# A nanobody against a biotin ligase

The target is biotin--[biotin carboxyl-carrier protein] ligase from Bacteria candidate phyla.

Target sequence: MIATDLLSVEGIRRGLGASTVGRQLYLFGEVQSTNVALRSLAREGAVEGTVVLAESQRAGRGRLGREWFSPSGVNLYASVLFRPHFAPRQAPCFSFIASLAAADAVKELGPSPAIKWPNDLLVDRKKVAGSLVECATRGDEIEFLILGIGINVNVPLSALRAALGLAGVNATSLAAVLGQEVDRNALAASYLTHLDGWARRYKAGGPEPILAAWRERDILTGRRIEVRGEGGGFEGRALGVDGDGHLLVDDSHGQRHIALSEEIRILE

Starting nanobody, numbered sequentially along the chain: QVQLQESGGGLVQAGGSLRLSCAASGNTSGIYEMGWYRQAPGKEREFVAAIIRRGIPFYADSVKGRFTISRDNAKNTVYLQMNSLKPEDTAVYYCASGDGKYWGQGTQVTVSS

All structures and outcomes here come from computer prediction, not from measurement.

## CDR2 and the target's loops

The first mutant changes isoleucine 56 to valine in CDR2, and comes out level with the starting design in the prediction. Ile56 rests against the target's Val74, which the shorter valine only grazes, and the binder's Arg54 loses a hydrogen bond to the backbone of target Asp5. Neither loss seems to matter much. The starting design remains the incumbent, the best so far.

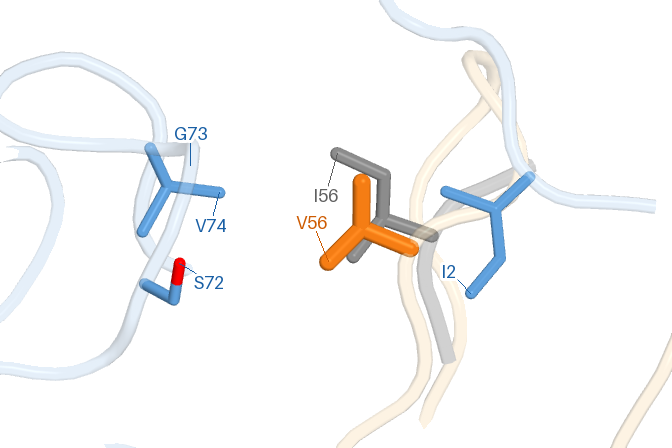
Isoleucine 56 to valine near Gly73 and Val74, with the old side chain gray, the new one orange and target residues blue. Throughout, dashed lines are the polar contacts of just the one model drawn; the description keeps to bonds found in a majority of the models.

Changing arginine 54 to tryptophan, also in CDR2, puts the mutant far behind in the prediction. Arg54 forms salt bridges with the target's Asp5 and Glu181 and hydrogen bonds to the backbone of Asp5 and Gly73. With tryptophan, the nanobody cannot be placed reliably. A broad, rigid ring may be hard to accommodate between these acidic residues.

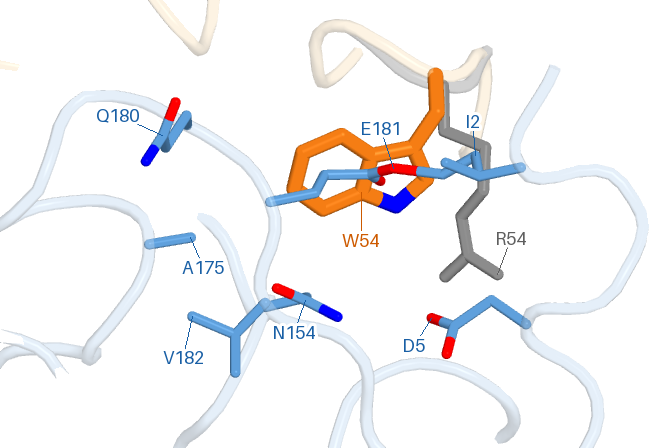
Arginine 54 to tryptophan, laid onto the incumbent's pose, near target Asp5 and Glu181.

## CDR1 and the surface around Pro156

Glutamate 33 to tyrosine in CDR1, together with alanine 50 to threonine in CDR2, leaves the prediction about even. Glu33 touches the target's Pro156 and hydrogen-bonds to Ser158 and the backbone of Leu157 and Ser158. Tyr33 bonds instead to Ser173 and the backbone of Asn154 and Val155, while Thr50 reaches Pro156. The binder's Tyr32, however, loses its hydrogen bond to Asn154 and its contact with Gln180. Gains and losses plausibly cancel, and neither change is kept.

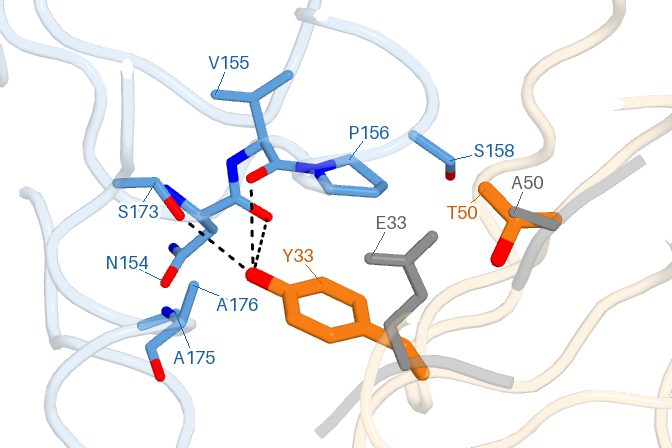
Glutamate 33 to tyrosine and alanine 50 to threonine, with target Asn154, Val155, Pro156, Ser158 and Ser173.

The next mutant combines tyrosine 32 to phenylalanine and glutamate 33 to aspartate in CDR1 with lysine 101 to isoleucine in CDR3. It comes out far behind, with no dependable docking. In the incumbent, Tyr32 lies against the target's Asn154, Ala175 and Gly179 to Glu181, and hydrogen-bonds to the Asn154 backbone, whereas Lys101 makes no lasting contact. Phenylalanine lacks the hydroxyl and aspartate has less reach than glutamate, but the three effects cannot be separated.

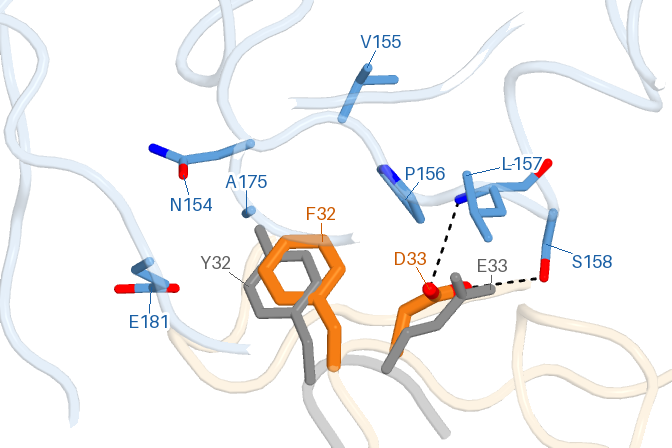
Tyrosine 32 to phenylalanine and glutamate 33 to aspartate, with target Asn154, Pro156, Ser158 and Ala175.

With tyrosine 32 to asparagine and glutamate 33 to aspartate, the prediction is again far behind the incumbent. No convincing complex emerges. Asparagine can form hydrogen bonds, but probably cannot cover the stretch from target Asn154 to Glu181 as the ring does.

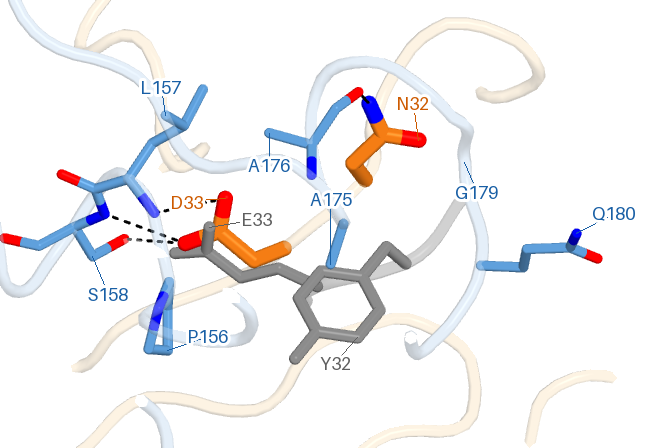
Tyrosine 32 to asparagine and glutamate 33 to aspartate, with target Pro156, Ser158, Ala175 and Gln180.

Tyrosine 32 to glutamine, paired with isoleucine 52 to valine in CDR2, also comes out far behind. Its placement is uncertain. Glutamine removes the aromatic face, and valine trims a side chain that leans on the target's Pro156. Either could be costly, although position 32 is the common thread in these last three mutants.

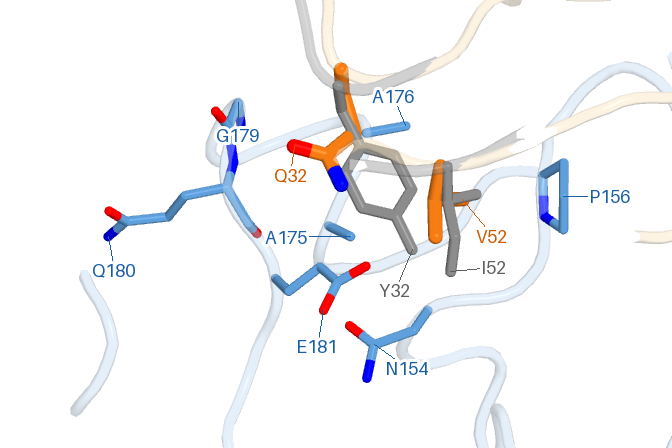
Tyrosine 32 to glutamine and isoleucine 52 to valine, with target Asn154, Pro156, Ala175 and Glu181.

## The Val74 and Pro156 patch

A mutant carrying glycine 30 to alanine in CDR1 and phenylalanine 58 to glutamate in CDR2 falls far behind in the prediction. Gly30 only brushes the target's Gly179, but Phe58 spans Val74, Pro156 and Ala159. No trustworthy pose remains. The likelier cause is the carboxylate, which would shed water against this nonpolar patch with no charged partner in return.

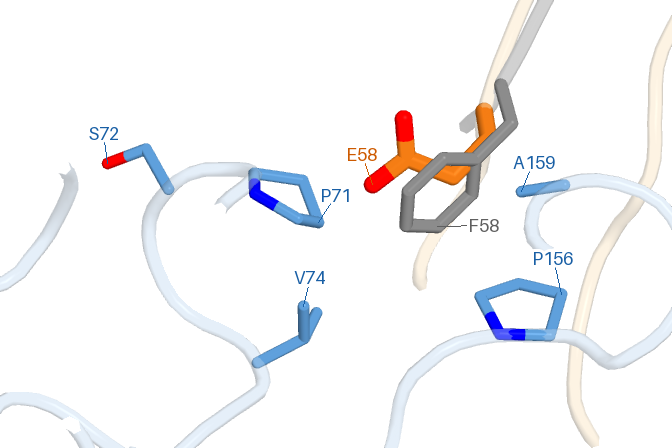
Phenylalanine 58 to glutamate, with target Pro71, Val74, Pro156 and Ala159.

Glycine 30 to leucine, glutamate 33 to leucine and phenylalanine 58 to valine together come out far behind. The model settles on no clear arrangement. Valine is nonpolar but may be too short to span the patch, and leucine cannot make Glu33's side-chain hydrogen bonds. The change at position 30 may also contribute.

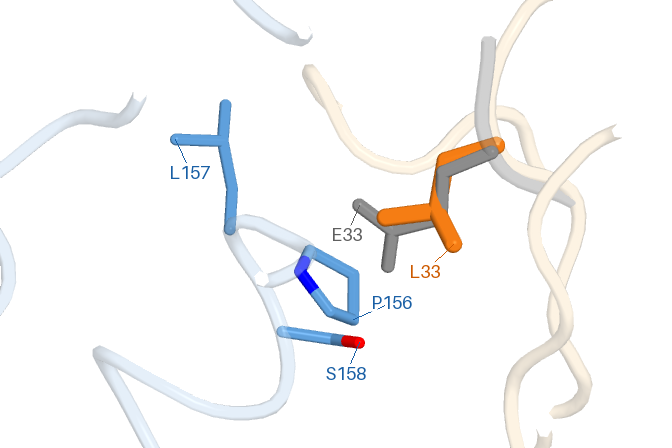
Glutamate 33 to leucine, laid onto the incumbent's pose, with target Pro156, Leu157 and Ser158.

Alanine 50 to valine, alone in CDR2, comes out ahead in the prediction. Alanine just reaches the target's Ser158, whereas valine settles against Pro156, suggesting that its two extra carbons fill a small gap. Elsewhere, the binder's Arg54 gains contact with Thr4 but loses its Asp5 salt bridge, and Tyr32 lets go of Gln180. This mutant becomes the incumbent.

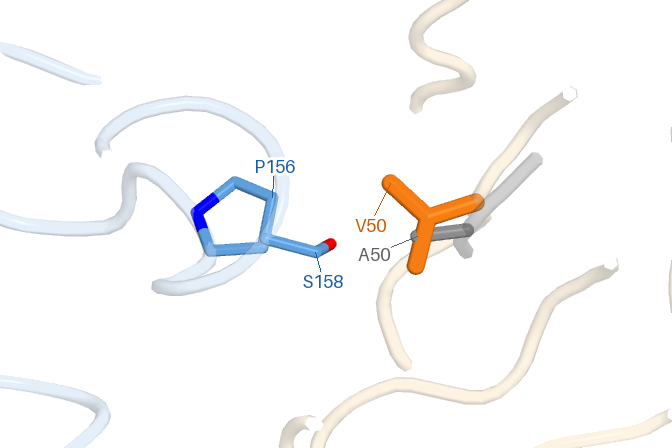
Alanine 50 to valine, with target Pro156 and Ser158.

## CDR1 and CDR2 at the rim

Glycine 30 to asparagine in CDR1 makes no real difference to the prediction. Neither residue keeps up a contact with the target, so the added amide presumably faces solvent. The incumbent stands.

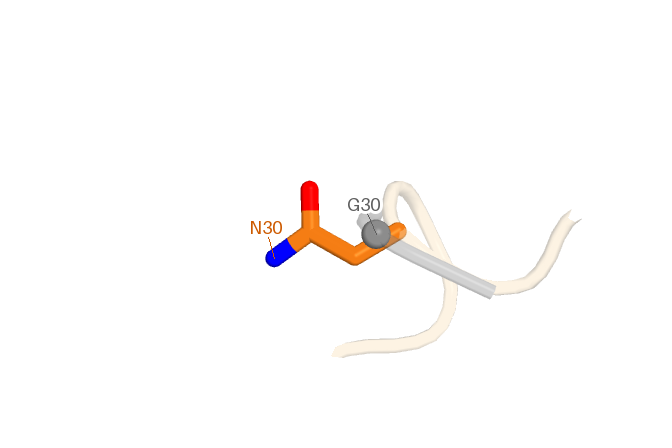
Glycine 30 to asparagine, with no target residue close enough to draw.

The combination of tyrosine 32 to methionine with isoleucine 51 to methionine and glycine 55 to asparagine, both in CDR2, comes out far behind. It yields no credible docking. Flexible methionine may be a poor substitute for the ring against target Asn154, Ala175 and Glu181. Ile51 has no regular target contact and Gly55 only skims the target's first three residues, but changing them could reshape CDR2.

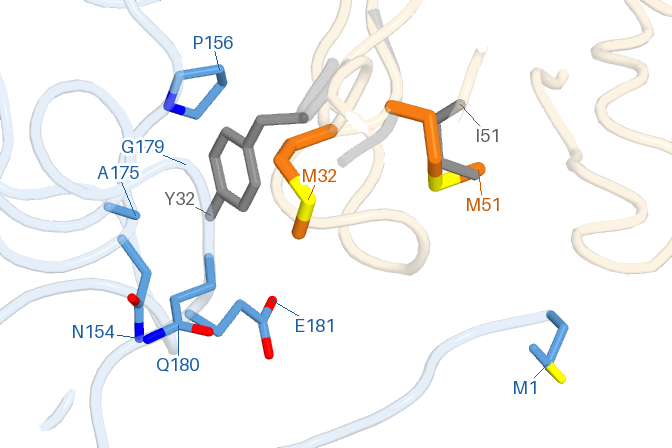
Tyrosine 32 to methionine and isoleucine 51 to methionine, laid onto the incumbent's pose, with target Met1, Asn154, Ala175 and Glu181.

Next come glycine 30 to asparagine, glutamate 33 to aspartate and, in CDR2, arginine 53 to serine. This mutant comes out ahead in the prediction, and all three changes are carried forward. Asn30 stays clear of the target, while Asp33 gives up the Ser158 hydrogen bond and only grazes Pro156. Ser53 lightly touches Glu181, where Arg53 had no persistent contact in the incumbent. The binder's Phe58 gains Val155, and Arg54 loses Thr4.

These contacts do not readily explain the gain. Still, Asp33 is tolerated here, which points toward the loss of Tyr32 in the two earlier mutants containing that aspartate.

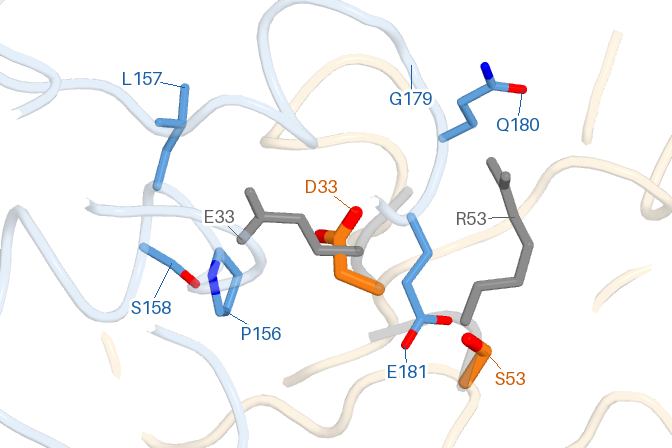
Glutamate 33 to aspartate and arginine 53 to serine, with target Pro156, Ser158 and Glu181.

## CDR2 and CDR3 around Pro156 and Glu181

Valine 50 to phenylalanine in CDR2 lands far behind the new incumbent in the prediction. Val50 now makes only light contact with the target's Pro156 and Ser158, yet the larger ring leaves no reliable pose. Since alanine, threonine and valine are all accommodated, the space is probably too small for phenylalanine.

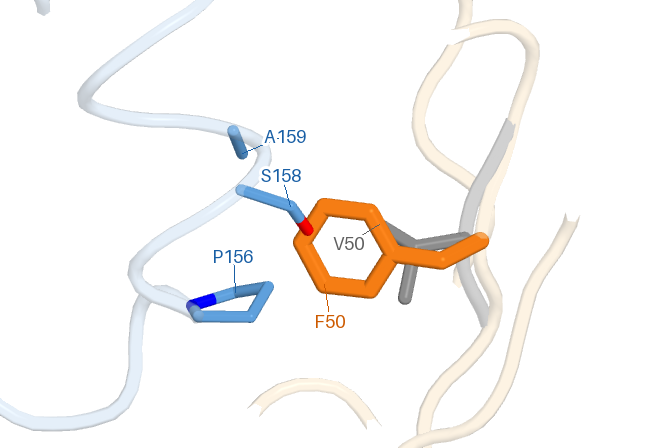
Valine 50 to phenylalanine, laid onto the incumbent's pose, with target Pro156, Ser158 and Ala159.

Arginine 54 to serine in CDR2, with aspartate 99 to glutamate in CDR3, comes out ahead. The salt bridge to the target's Glu181 disappears, but Ser54 hydrogen-bonds to that residue through both backbone and side chain. The binder's Ser53 adds a backbone bond to Glu181, Ile52 now rests against it, and Tyr32 trades Asn154 for Pro156. Glu99 keeps aspartate's contact and hydrogen bond with the Leu157 backbone region and also reaches Ala176.

A small residue at 54 may let CDR2 close around Glu181, though neither change is tested alone. Both pass into the incumbent.

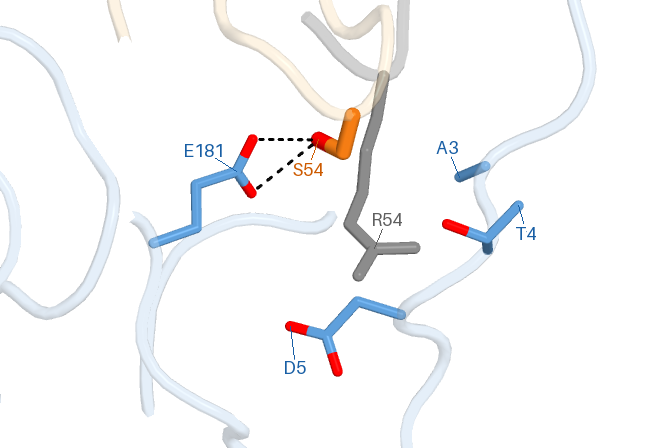
Arginine 54 to serine, with target Thr4, Asp5 and Glu181.

## CDR1 against Ala175 and Gln180

On its own, tyrosine 32 to glycine comes out far behind in the prediction. Tyr32 covers the target's Pro156, Ala175, Gln180 and Glu181, and glycine holds on to none of them. This single change isolates the importance of the tyrosine, probably as a broad packing surface.

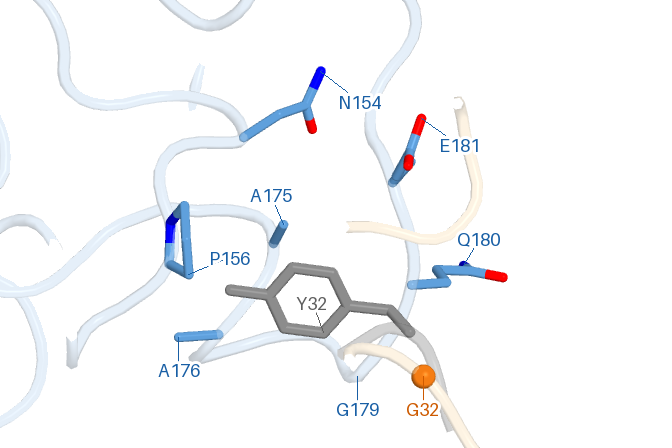
Tyrosine 32 to glycine, with target Pro156, Ala175, Gln180 and Glu181.

When tyrosine 32 to glycine is joined by isoleucine 51 to proline and serine 53 to threonine in CDR2, the mutant is also far behind. It cannot be docked with confidence. Proline could distort the backbone, and threonine could disturb Ser53's hydrogen bonds to target Glu181, but losing Tyr32 is already enough to account for a large drop.

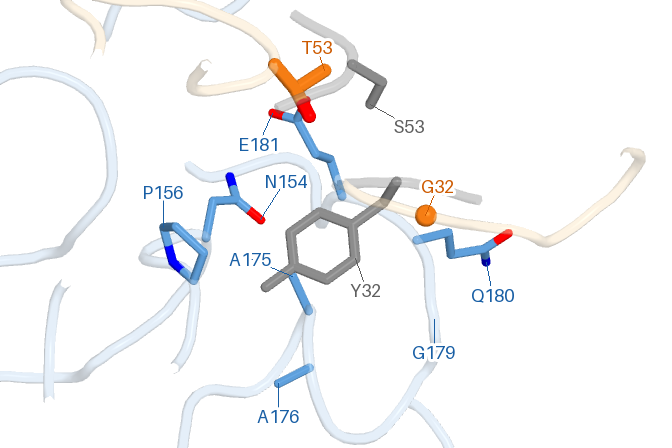
Tyrosine 32 to glycine and serine 53 to threonine, laid onto the incumbent's pose, with target Pro156, Ala175 and Glu181.

## What the target asks of a binder

The best design is the last incumbent, with Asn30, Asp33, Val50, Ser53, Ser54 and Glu99. It comes out far ahead of the start, with a confidently predicted interface.

Final nanobody: QVQLQESGGGLVQAGGSLRLSCAASGNTSNIYDMGWYRQAPGKEREFVAVIISSGIPFYADSVKGRFTISRDNAKNTVYLQMNSLKPEDTAVYYCASGEGKYWGQGTQVTVSS

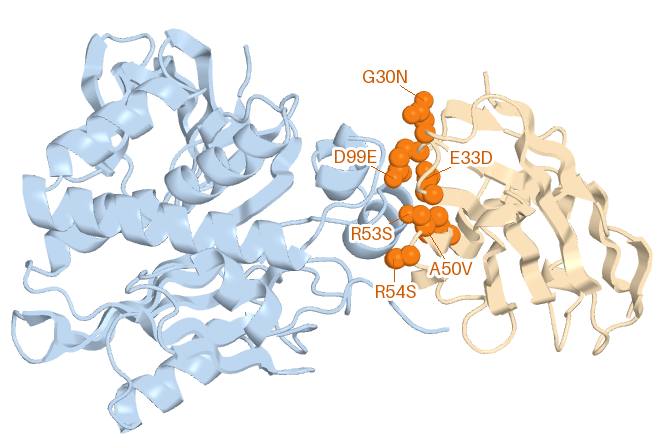
The final complex, target pale blue and binder pale orange, with side chains that differ from the start as orange spheres.

The predictions favor a nonpolar collar around the target's Pro156, formed by the binder's Tyr32, Val50, Ile52 and Phe58. Tyrosine at 32 is the best-supported requirement, and position 50 prefers a modest hydrophobic side chain. Phe58 extends over target Pro71, Val74, Val155 and Ala159, flanked by Ile56 on Gly73 and Val74, while framework Phe47 lies against the helix bearing Ser158 and Ala162.

At the polar edges, the predictions favor small hydrogen-bond donors at binder positions 53 and 54, facing target Glu181, and glutamate at 99, reaching Leu157 and Ala176. These preferences rest on combined changes. Binder positions 30, 33 and 56 allow some variation.

The changes to avoid are replacing Tyr32, putting a bulky ring at 50 or 54 and, less certainly, giving up the ring at 58.